# Nanobody design against a Mesorhizobium ephedrae toxin

The nanobody covered a surface near the target's N terminus, where a strand lies beside helices bearing both hydrophobic and charged side chains. The target was the cytotoxic translational repressor of a toxin-antitoxin stability system from Mesorhizobium ephedrae. All structures and outcomes here came from model predictions, not experiments.

Target sequence: MKEIAYSKAALKALMRMPANTAALIRSKIEQYAREPETLANNVKTLAGMDGVLRLRVGDWRVVFTETGDVVAIIRVAPRGGAYE

Starting nanobody: QVQLVESGGGSVQAGGSLRLSCAASGSILSFFSMGWFRQAPGKEREGVAALIIRLGWTYYANSVKGRFTVSLDNAKNTVYLQMNSLKPEDTALYYCAATKEIHVRFLSPSSYDYWGQGTQVTVSA

In silico complex, binder last:
């Protein structure tokens, strides 16, 4: 499983949502880091941002980059933001 | 002023268990994270386990994964470190630490602002 690193902004967003929602988002990020092919349909490259990906989790979007053995979680935002 | 007090240290034989407690003078829910650190003679202080209080997320040093568990008892305003399958290499002075500031290096001593005095854990062969 790849290492997962959270930004301060991502942690701040996760702390502001309901606990069960944050737990689901965490579990999907971990699933991606372990078995990315199982979430292929939920991952897209962000338009105009080479190397920046977005993972869809329900009404939420997880913006991340992936280099070597690290998945870097940049932001967690609701749908309809600039990270769709 | 925040005060942290560790307890539960002692001597055990290898393979034994101990539970450390860290009590805070103020509400534990006011912290972003709390962690357990240890320092053996001649070594630098190292992170053992950490907890993001509001999320309930835990982090462990590789050397203790599967053996140690950090947990929170909100009703007792206390964080615990359950240490199972203890080894002589776990012998150290154990500290709890806390911070109110969001950070991303959960097992780094430099990320924490408040420190307890430490409790000794000694594991004999």
């Amino acid at each position: 499983m790849k290492e997962i690193a959270y930004s301060k902004a991502a942690l701040k967003a996760l702390m502001r949502m309901p606990a069960n929602t944050a737990a689901l988002i965490r579990s999907k990020i971990e699933q991606y880091a372990r078995e990315p092919e199982t979430l292929a349909n939920n991952v897209k490259t962000l338009a105009g941002m080479d190397g920046v990906l977005r993972l869809r989790v329900g009404d939420w979007r997880v913006v991340f980059t992936e280099t070597g053995d690290v998945v870097a979680i940049i932001r967690v935002a609701p749908r309809g933001g600039a990270y769709e | 002023q925040v005060q942290l007090v560790e307890s539960g240290g002692g001597s055990v034989q290898a393979g034994g268990s101990l539970r450390l407690s860290c009590a805070a003078s103020g509400s534990i829910l006011s912290f972003f994270s709390m962690g357990w650190f240890r320092q053996a003679p001649g070594k630098e202080r190292e992170g053992v386990a950490a907890l993001i209080i509001r999320l309930g997320w835990t982090y462990y040093a590789n050397s203790v994964k599967g053996r140690f568990t950090v947990s929170l008892d909100n009703a007792k305003n206390t964080v615990y470190l359950q240490m199972n399958s203890l080894k002589p290499e776990d012998t150290a002075l154990y500290y709890c630490a806390a911070t109110k500031e969001i950070h991303v290096r959960f097992l780094s001593p430099s990320s924490y602002d408040y420190w307890g005095q430490g409790t000794q854990v000694t594991v004999s062969a």

Residues are numbered sequentially along each chain, not by an antibody scheme. At the start, binder F32 in CDR1 and R54 and L55 in CDR2 gathered around target M15, while binder W57 lay against target Y6, L14 and R26. In CDR3, I102, V104 and F106 covered parts of the target from S7 to M15.

Every swap was made in the binder, and each trial was built on and compared with the best design so far, called the reference.

## Trial 1: W57E and Y59W

The W57E and Y59W variant showed greatly reduced predicted binding. In the reference, the W57 ring in CDR2 rested on target Y6, L14 and R26, while Y59 made no lasting contact. The variant had no reliable pose. Glutamate might pair with an arginine but cannot replace a broad aromatic surface, although the extra bulk at position 59 could also have mattered.

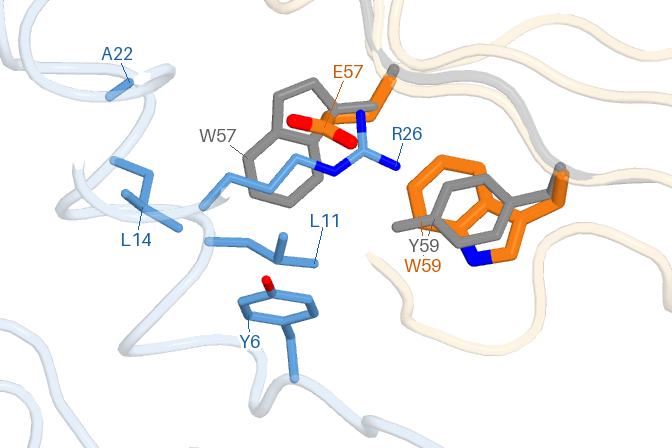
W57E and Y59W near target Y6, L14 and R26, overlaid on the reference pose, with old side chains gray, new ones orange and target residues blue. Dashes in these pictures mark polar contacts in a single prediction; the text counts only contacts that most of the models share.

## Trial 2: W57G, Y59K and I102L

Together, W57G, Y59K and I102L sharply lowered predicted affinity. Glycine removed the CDR2 ring altogether, lysine added a positive charge nearby, and leucine reshaped the CDR3 side chain that had touched target K8, K12 and M15. The model could not place the binder with confidence. Losing the ring was a plausible cause, but no swap was tested alone.

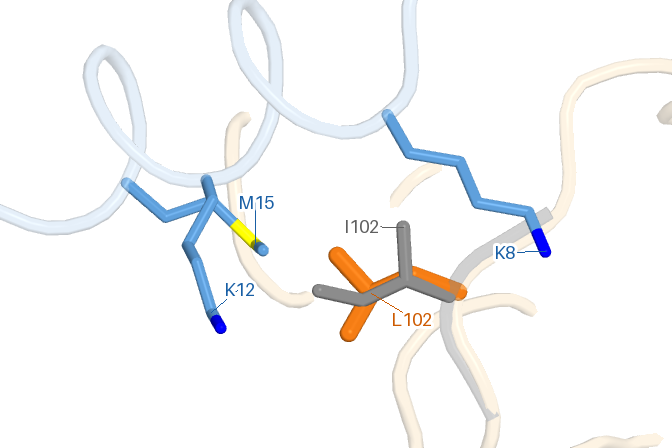
I102L near target K8, K12 and M15, overlaid on the reference pose.

## Trial 3: I102V, V104F and F106K

With I102V, V104F and F106K, the binder was predicted to grip the target far worse. These CDR3 swaps shortened residue 102, put a large ring where valine had met target S7 and K8, and replaced the phenylalanine on target L11 with a charged chain. No dependable pose emerged. Crowding at 104 or lost hydrophobic cover at 106 could each have contributed.

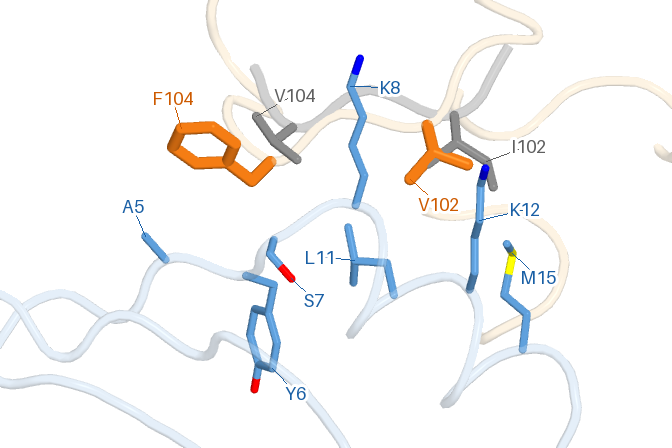
I102V and V104F beside target Y6, S7, K8, L11 and M15.

## Trial 4: R54L and F106W

The R54L and F106W variant showed much weaker modelled binding, and its placement was uncertain. Binder R54 had lain against target M15 and hydrogen-bonded to its backbone, a bond that a leucine side chain cannot make. Tryptophan kept position 106 aromatic but may have been too large for the spot on target L11.

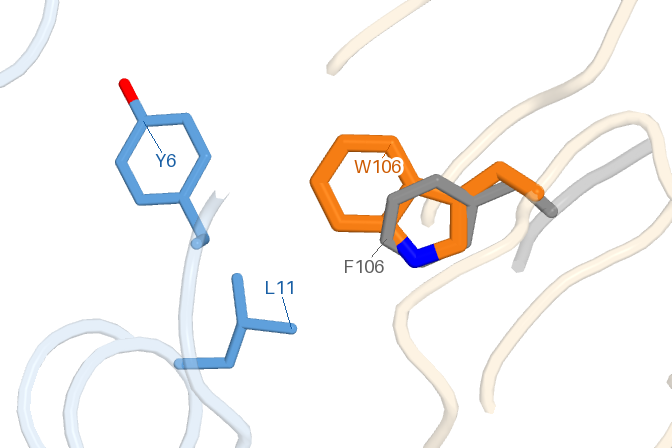
F106W beside target Y6 and L11.

## Trial 5: Y59I and I102Q

Swapping in Y59I and I102Q cut predicted affinity steeply. Binder I102 had offered a nonpolar surface to target K8, K12 and M15, and glutamine's polar amide probably suited that patch less well. Y59 had no stable contact to lose, though it might have supported CDR2. Without a trustworthy pose, the effects could not be separated.

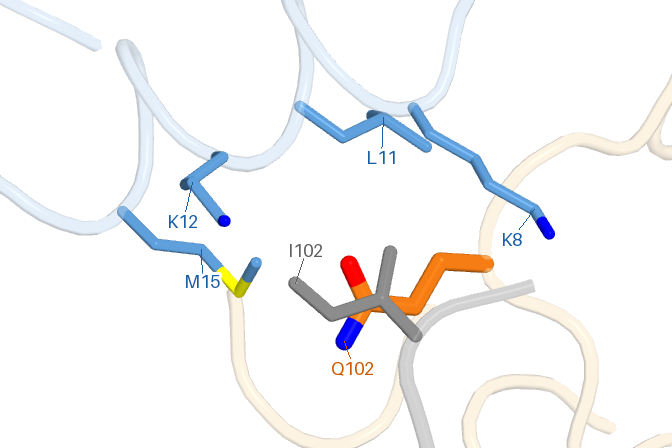
I102Q beside target K8, L11, K12 and M15.

## Trial 6: L55R and I102F

With L55R and I102F, the modelled grip was far poorer, and no clear pose was found. Binder L55 had sat on target L14 and M15, a greasy patch with little to offer a charged arginine. Phenylalanine kept position 102 hydrophobic, but its rigid ring may have fitted badly among target K8, K12 and M15.

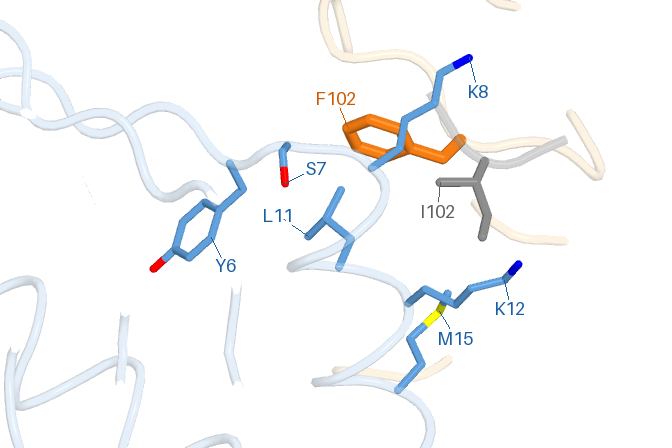
I102F near target K8, L11, K12 and M15, overlaid on the reference pose.

## Trial 7: R54L, Y59W and V104L

The R54L, Y59W and V104L variant showed a large drop in predicted binding. Leucine at 54 again gave up the hydrogen bond to target M15, tryptophan enlarged position 59, and leucine at 104 needed more room than valine had beside target S7 and K8. The pose was unreliable, so crowding there remained only a possibility.

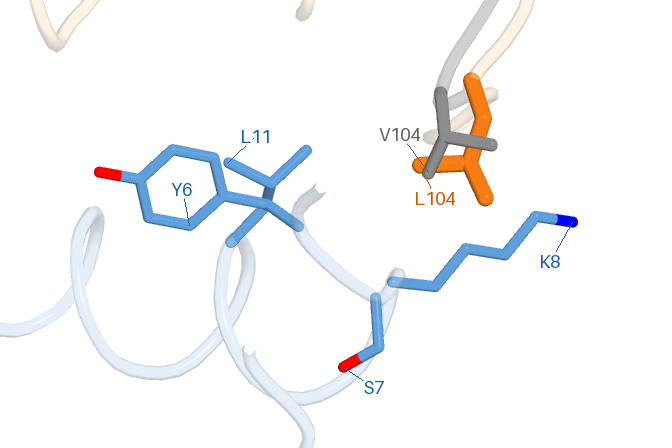
V104L beside target Y6, S7, K8 and L11.

## Trial 8: F32M, Y59N and I102L

The combination of F32M, Y59N and I102L greatly lowered computed affinity. Binder F32 and I102 had both touched target M15, and their replacements stayed hydrophobic, yet the model settled on no convincing pose. Side-chain shape may have mattered here, or the loss of the Y59 ring may have acted indirectly.

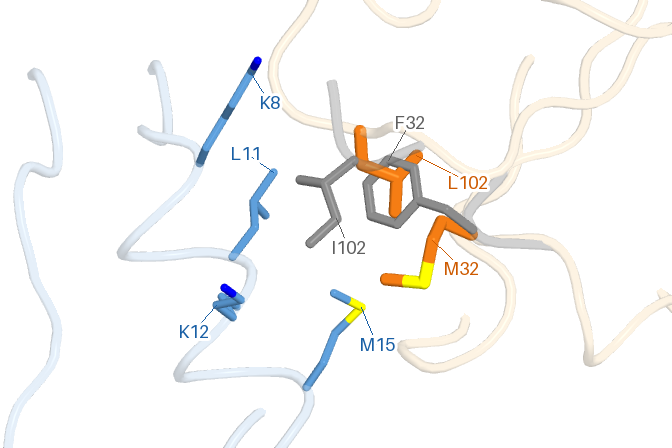
I102L and F32M near target K8, L11, K12 and M15, overlaid on the reference pose.

## Trial 9: I52L, L55E and I102L

With I52L, L55E and I102L, the binder was expected to hold the target much less well. I52 in CDR2 had only grazed target L11, and both isoleucine swaps were chemically mild. Glutamate at 55 was the harsher change, bringing charge to a position that had faced target L14 and M15. That was a likely liability, though the uncertain pose could not confirm it. The starting design remained the reference.

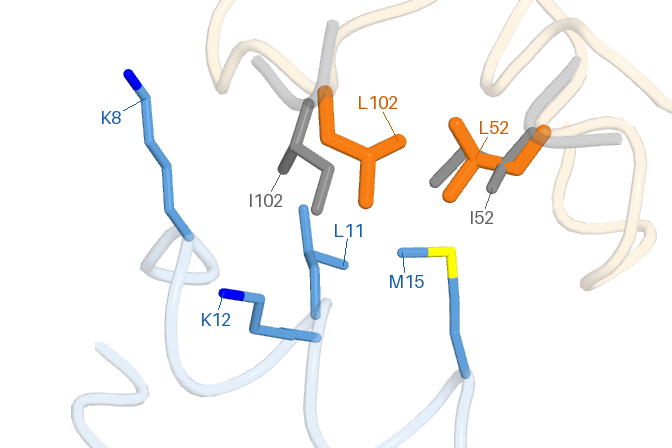
I102L and I52L near target K8, L11, K12 and M15, overlaid on the reference pose.

## Trial 10: R54Q and V104G

The R54Q and V104G variant showed improved predicted binding. Binder Q54 still leaned on target M15 but lacked the arginine's hydrogen bond. G104 gave up valine's packing on target S7 and K8 and formed a backbone-to-backbone hydrogen bond with target Y6. Removing the side chain probably let CDR3 approach the strand more closely.

Elsewhere, binder W57 gained contact with target A22, the backbone of binder T58 hydrogen-bonded to target R26, and binder I102 reached target L11. The swaps were not tested separately, and both entered the new reference.

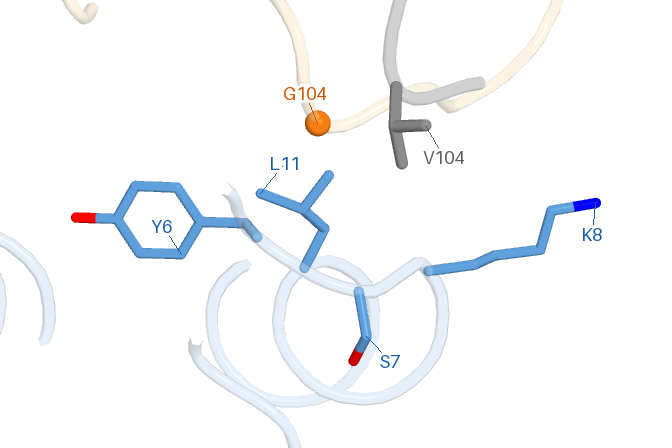
V104G beside target Y6, S7, K8 and L11.

## Trial 11: W57T and G104N

Introducing W57T and G104N sharply reduced predicted affinity and left the pose in doubt. Threonine was probably too small to span target Y6, L14, A22 and R26 as tryptophan had. Asparagine restored a side chain where the binder's backbone had bonded to target Y6, which may have hindered that close approach.

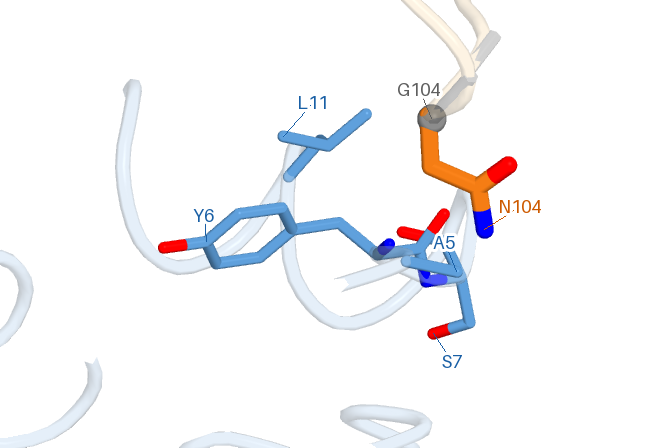
G104N near target A5, Y6, S7 and L11, overlaid on the reference pose.

## Trial 12: G104P and F106Y

With G104P and F106Y, the predicted grip was far weaker, and no credible pose remained. Proline has no backbone NH and restricts the chain, so it may have disrupted the pairing between binder G104 and target Y6. Tyrosine added a polar hydroxyl to the ring that had rested on target Y6 and L11, another possible cost.

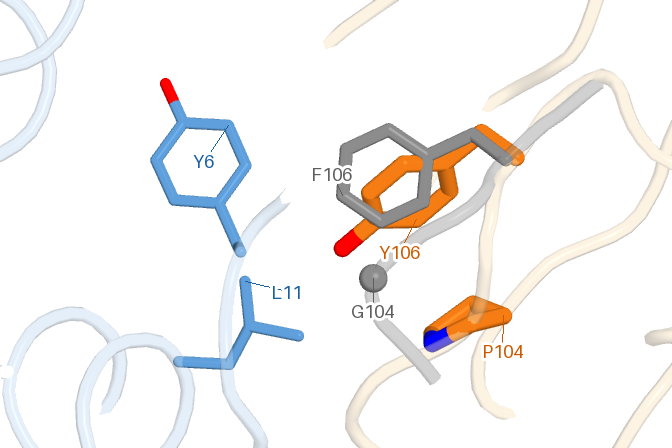
G104P and F106Y near target Y6 and L11, overlaid on the reference pose.

## Trial 13: W57F and G104D

The W57F and G104D variant showed heavily reduced computed binding, with no secure placement. Phenylalanine kept an aromatic ring for the patch around target L14 and R26, though a smaller one. Aspartate put bulk and charge beside the backbone bond to target Y6. The result fitted a preference for glycine at 104 without proving it.

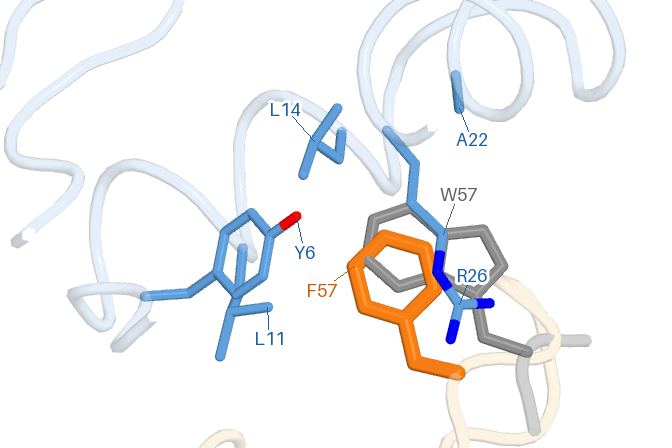
W57F beside target Y6, L11, L14, A22 and R26.

## Trial 14: H103G and R105I

Making H103G and R105I in CDR3 raised predicted affinity. Binder H103 had only brushed target L11, and glycine lightly touched target Y6 and S7 as well. Binder R105 had formed a salt bridge with target E3, whereas isoleucine packed against target E3 and A5. Binder F32 also gained contact with target L11.

A flexible glycine next to a branched residue that favors strands may have helped the loop lie along the target. The pair more than made up for the lost salt bridge and was carried into the reference.

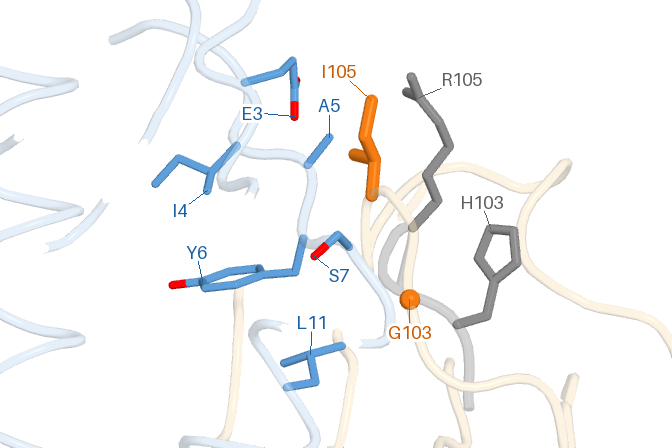
R105I and H103G beside target E3, A5, Y6, S7 and L11.

## Trial 15: F32M, I102V and I105R

With F32M, I102V and I105R, the binder was predicted to grip far worse. Binder R105 restored the salt bridge with target E3 and packed on target E3, A5 and V70. V102 kept isoleucine's contacts with target K8 and L11, while M32 kept target M15 but lost L11.

Thinner cover over target L11 may have cost something, but the contacts did not explain so large a fall. The salt bridge did not rescue this combination, and the reference stayed as it was.

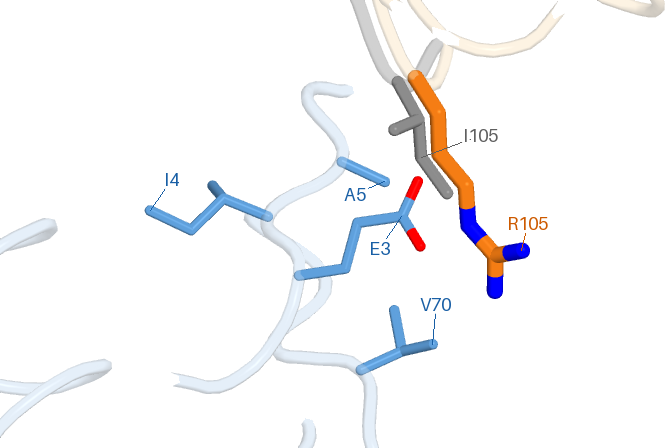
I105R beside target E3, I4, A5 and V70.

## Trial 16: L29S, F31L and I102P

The L29S, F31L and I102P variant showed stronger predicted binding. CDR1 positions 29 and 31 had no persistent target contact before or after. Binder P102 packed on target K8 and L11 as isoleucine had, and neighboring binder E101 gained a salt bridge with target K8. Proline may have stiffened CDR3 in a useful shape, although an indirect CDR1 effect could not be excluded. All three swaps were kept.

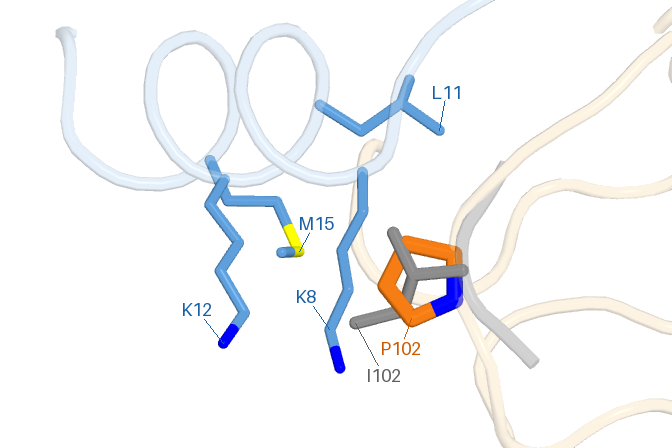
I102P beside target K8, L11, K12 and M15.

## The best design and what the target wants

The design from trial 16 was the best overall, with a confidently modelled interface and far better predicted binding than the start. It carried L29S, F31L, R54Q, I102P, H103G, V104G and R105I.

Final nanobody: QVQLVESGGGSVQAGGSLRLSCAASGSISSLFSMGWFRQAPGKEREGVAALIIQLGWTYYANSVKGRFTVSLDNAKNTVYLQMNSLKPEDTALYYCAATKEPGGIFLSPSSYDYWGQGTQVTVSA

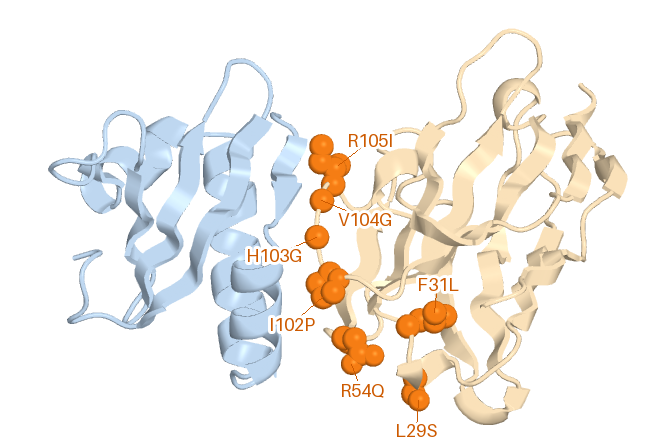
The whole final complex, with the target pale blue, the binder pale orange and side chains that differ from the start as orange spheres.

The predictions favored hydrophobic cover over target L11, L14 and M15, supplied by binder F32, L55, P102 and F106, with Q54 also resting on target M15. Along the strand, they favored glycines at binder 103 and 104, a backbone bond from 104 to target Y6, and isoleucine at 105 against target E3 and A5.

Polar contacts flanked this core. Binder E101 paired with target K8, and the binder T58 backbone bonded to target R26. Binder Y59, initially without a steady partner, ended up packing on target R26 and hydrogen-bonding to it and to target E30, while the large ring of binder W57 covered target A22 and R26.

The predictions argued against charge at binder 55, smaller residues at 57, added bulk at 104, and replacing F32, Y59 or F106. Because swaps always came in groups, these cautions are inferences. Overall, the models favored close backbone fit and well-shaped nonpolar packing over preserving every starting hydrogen bond or salt bridge.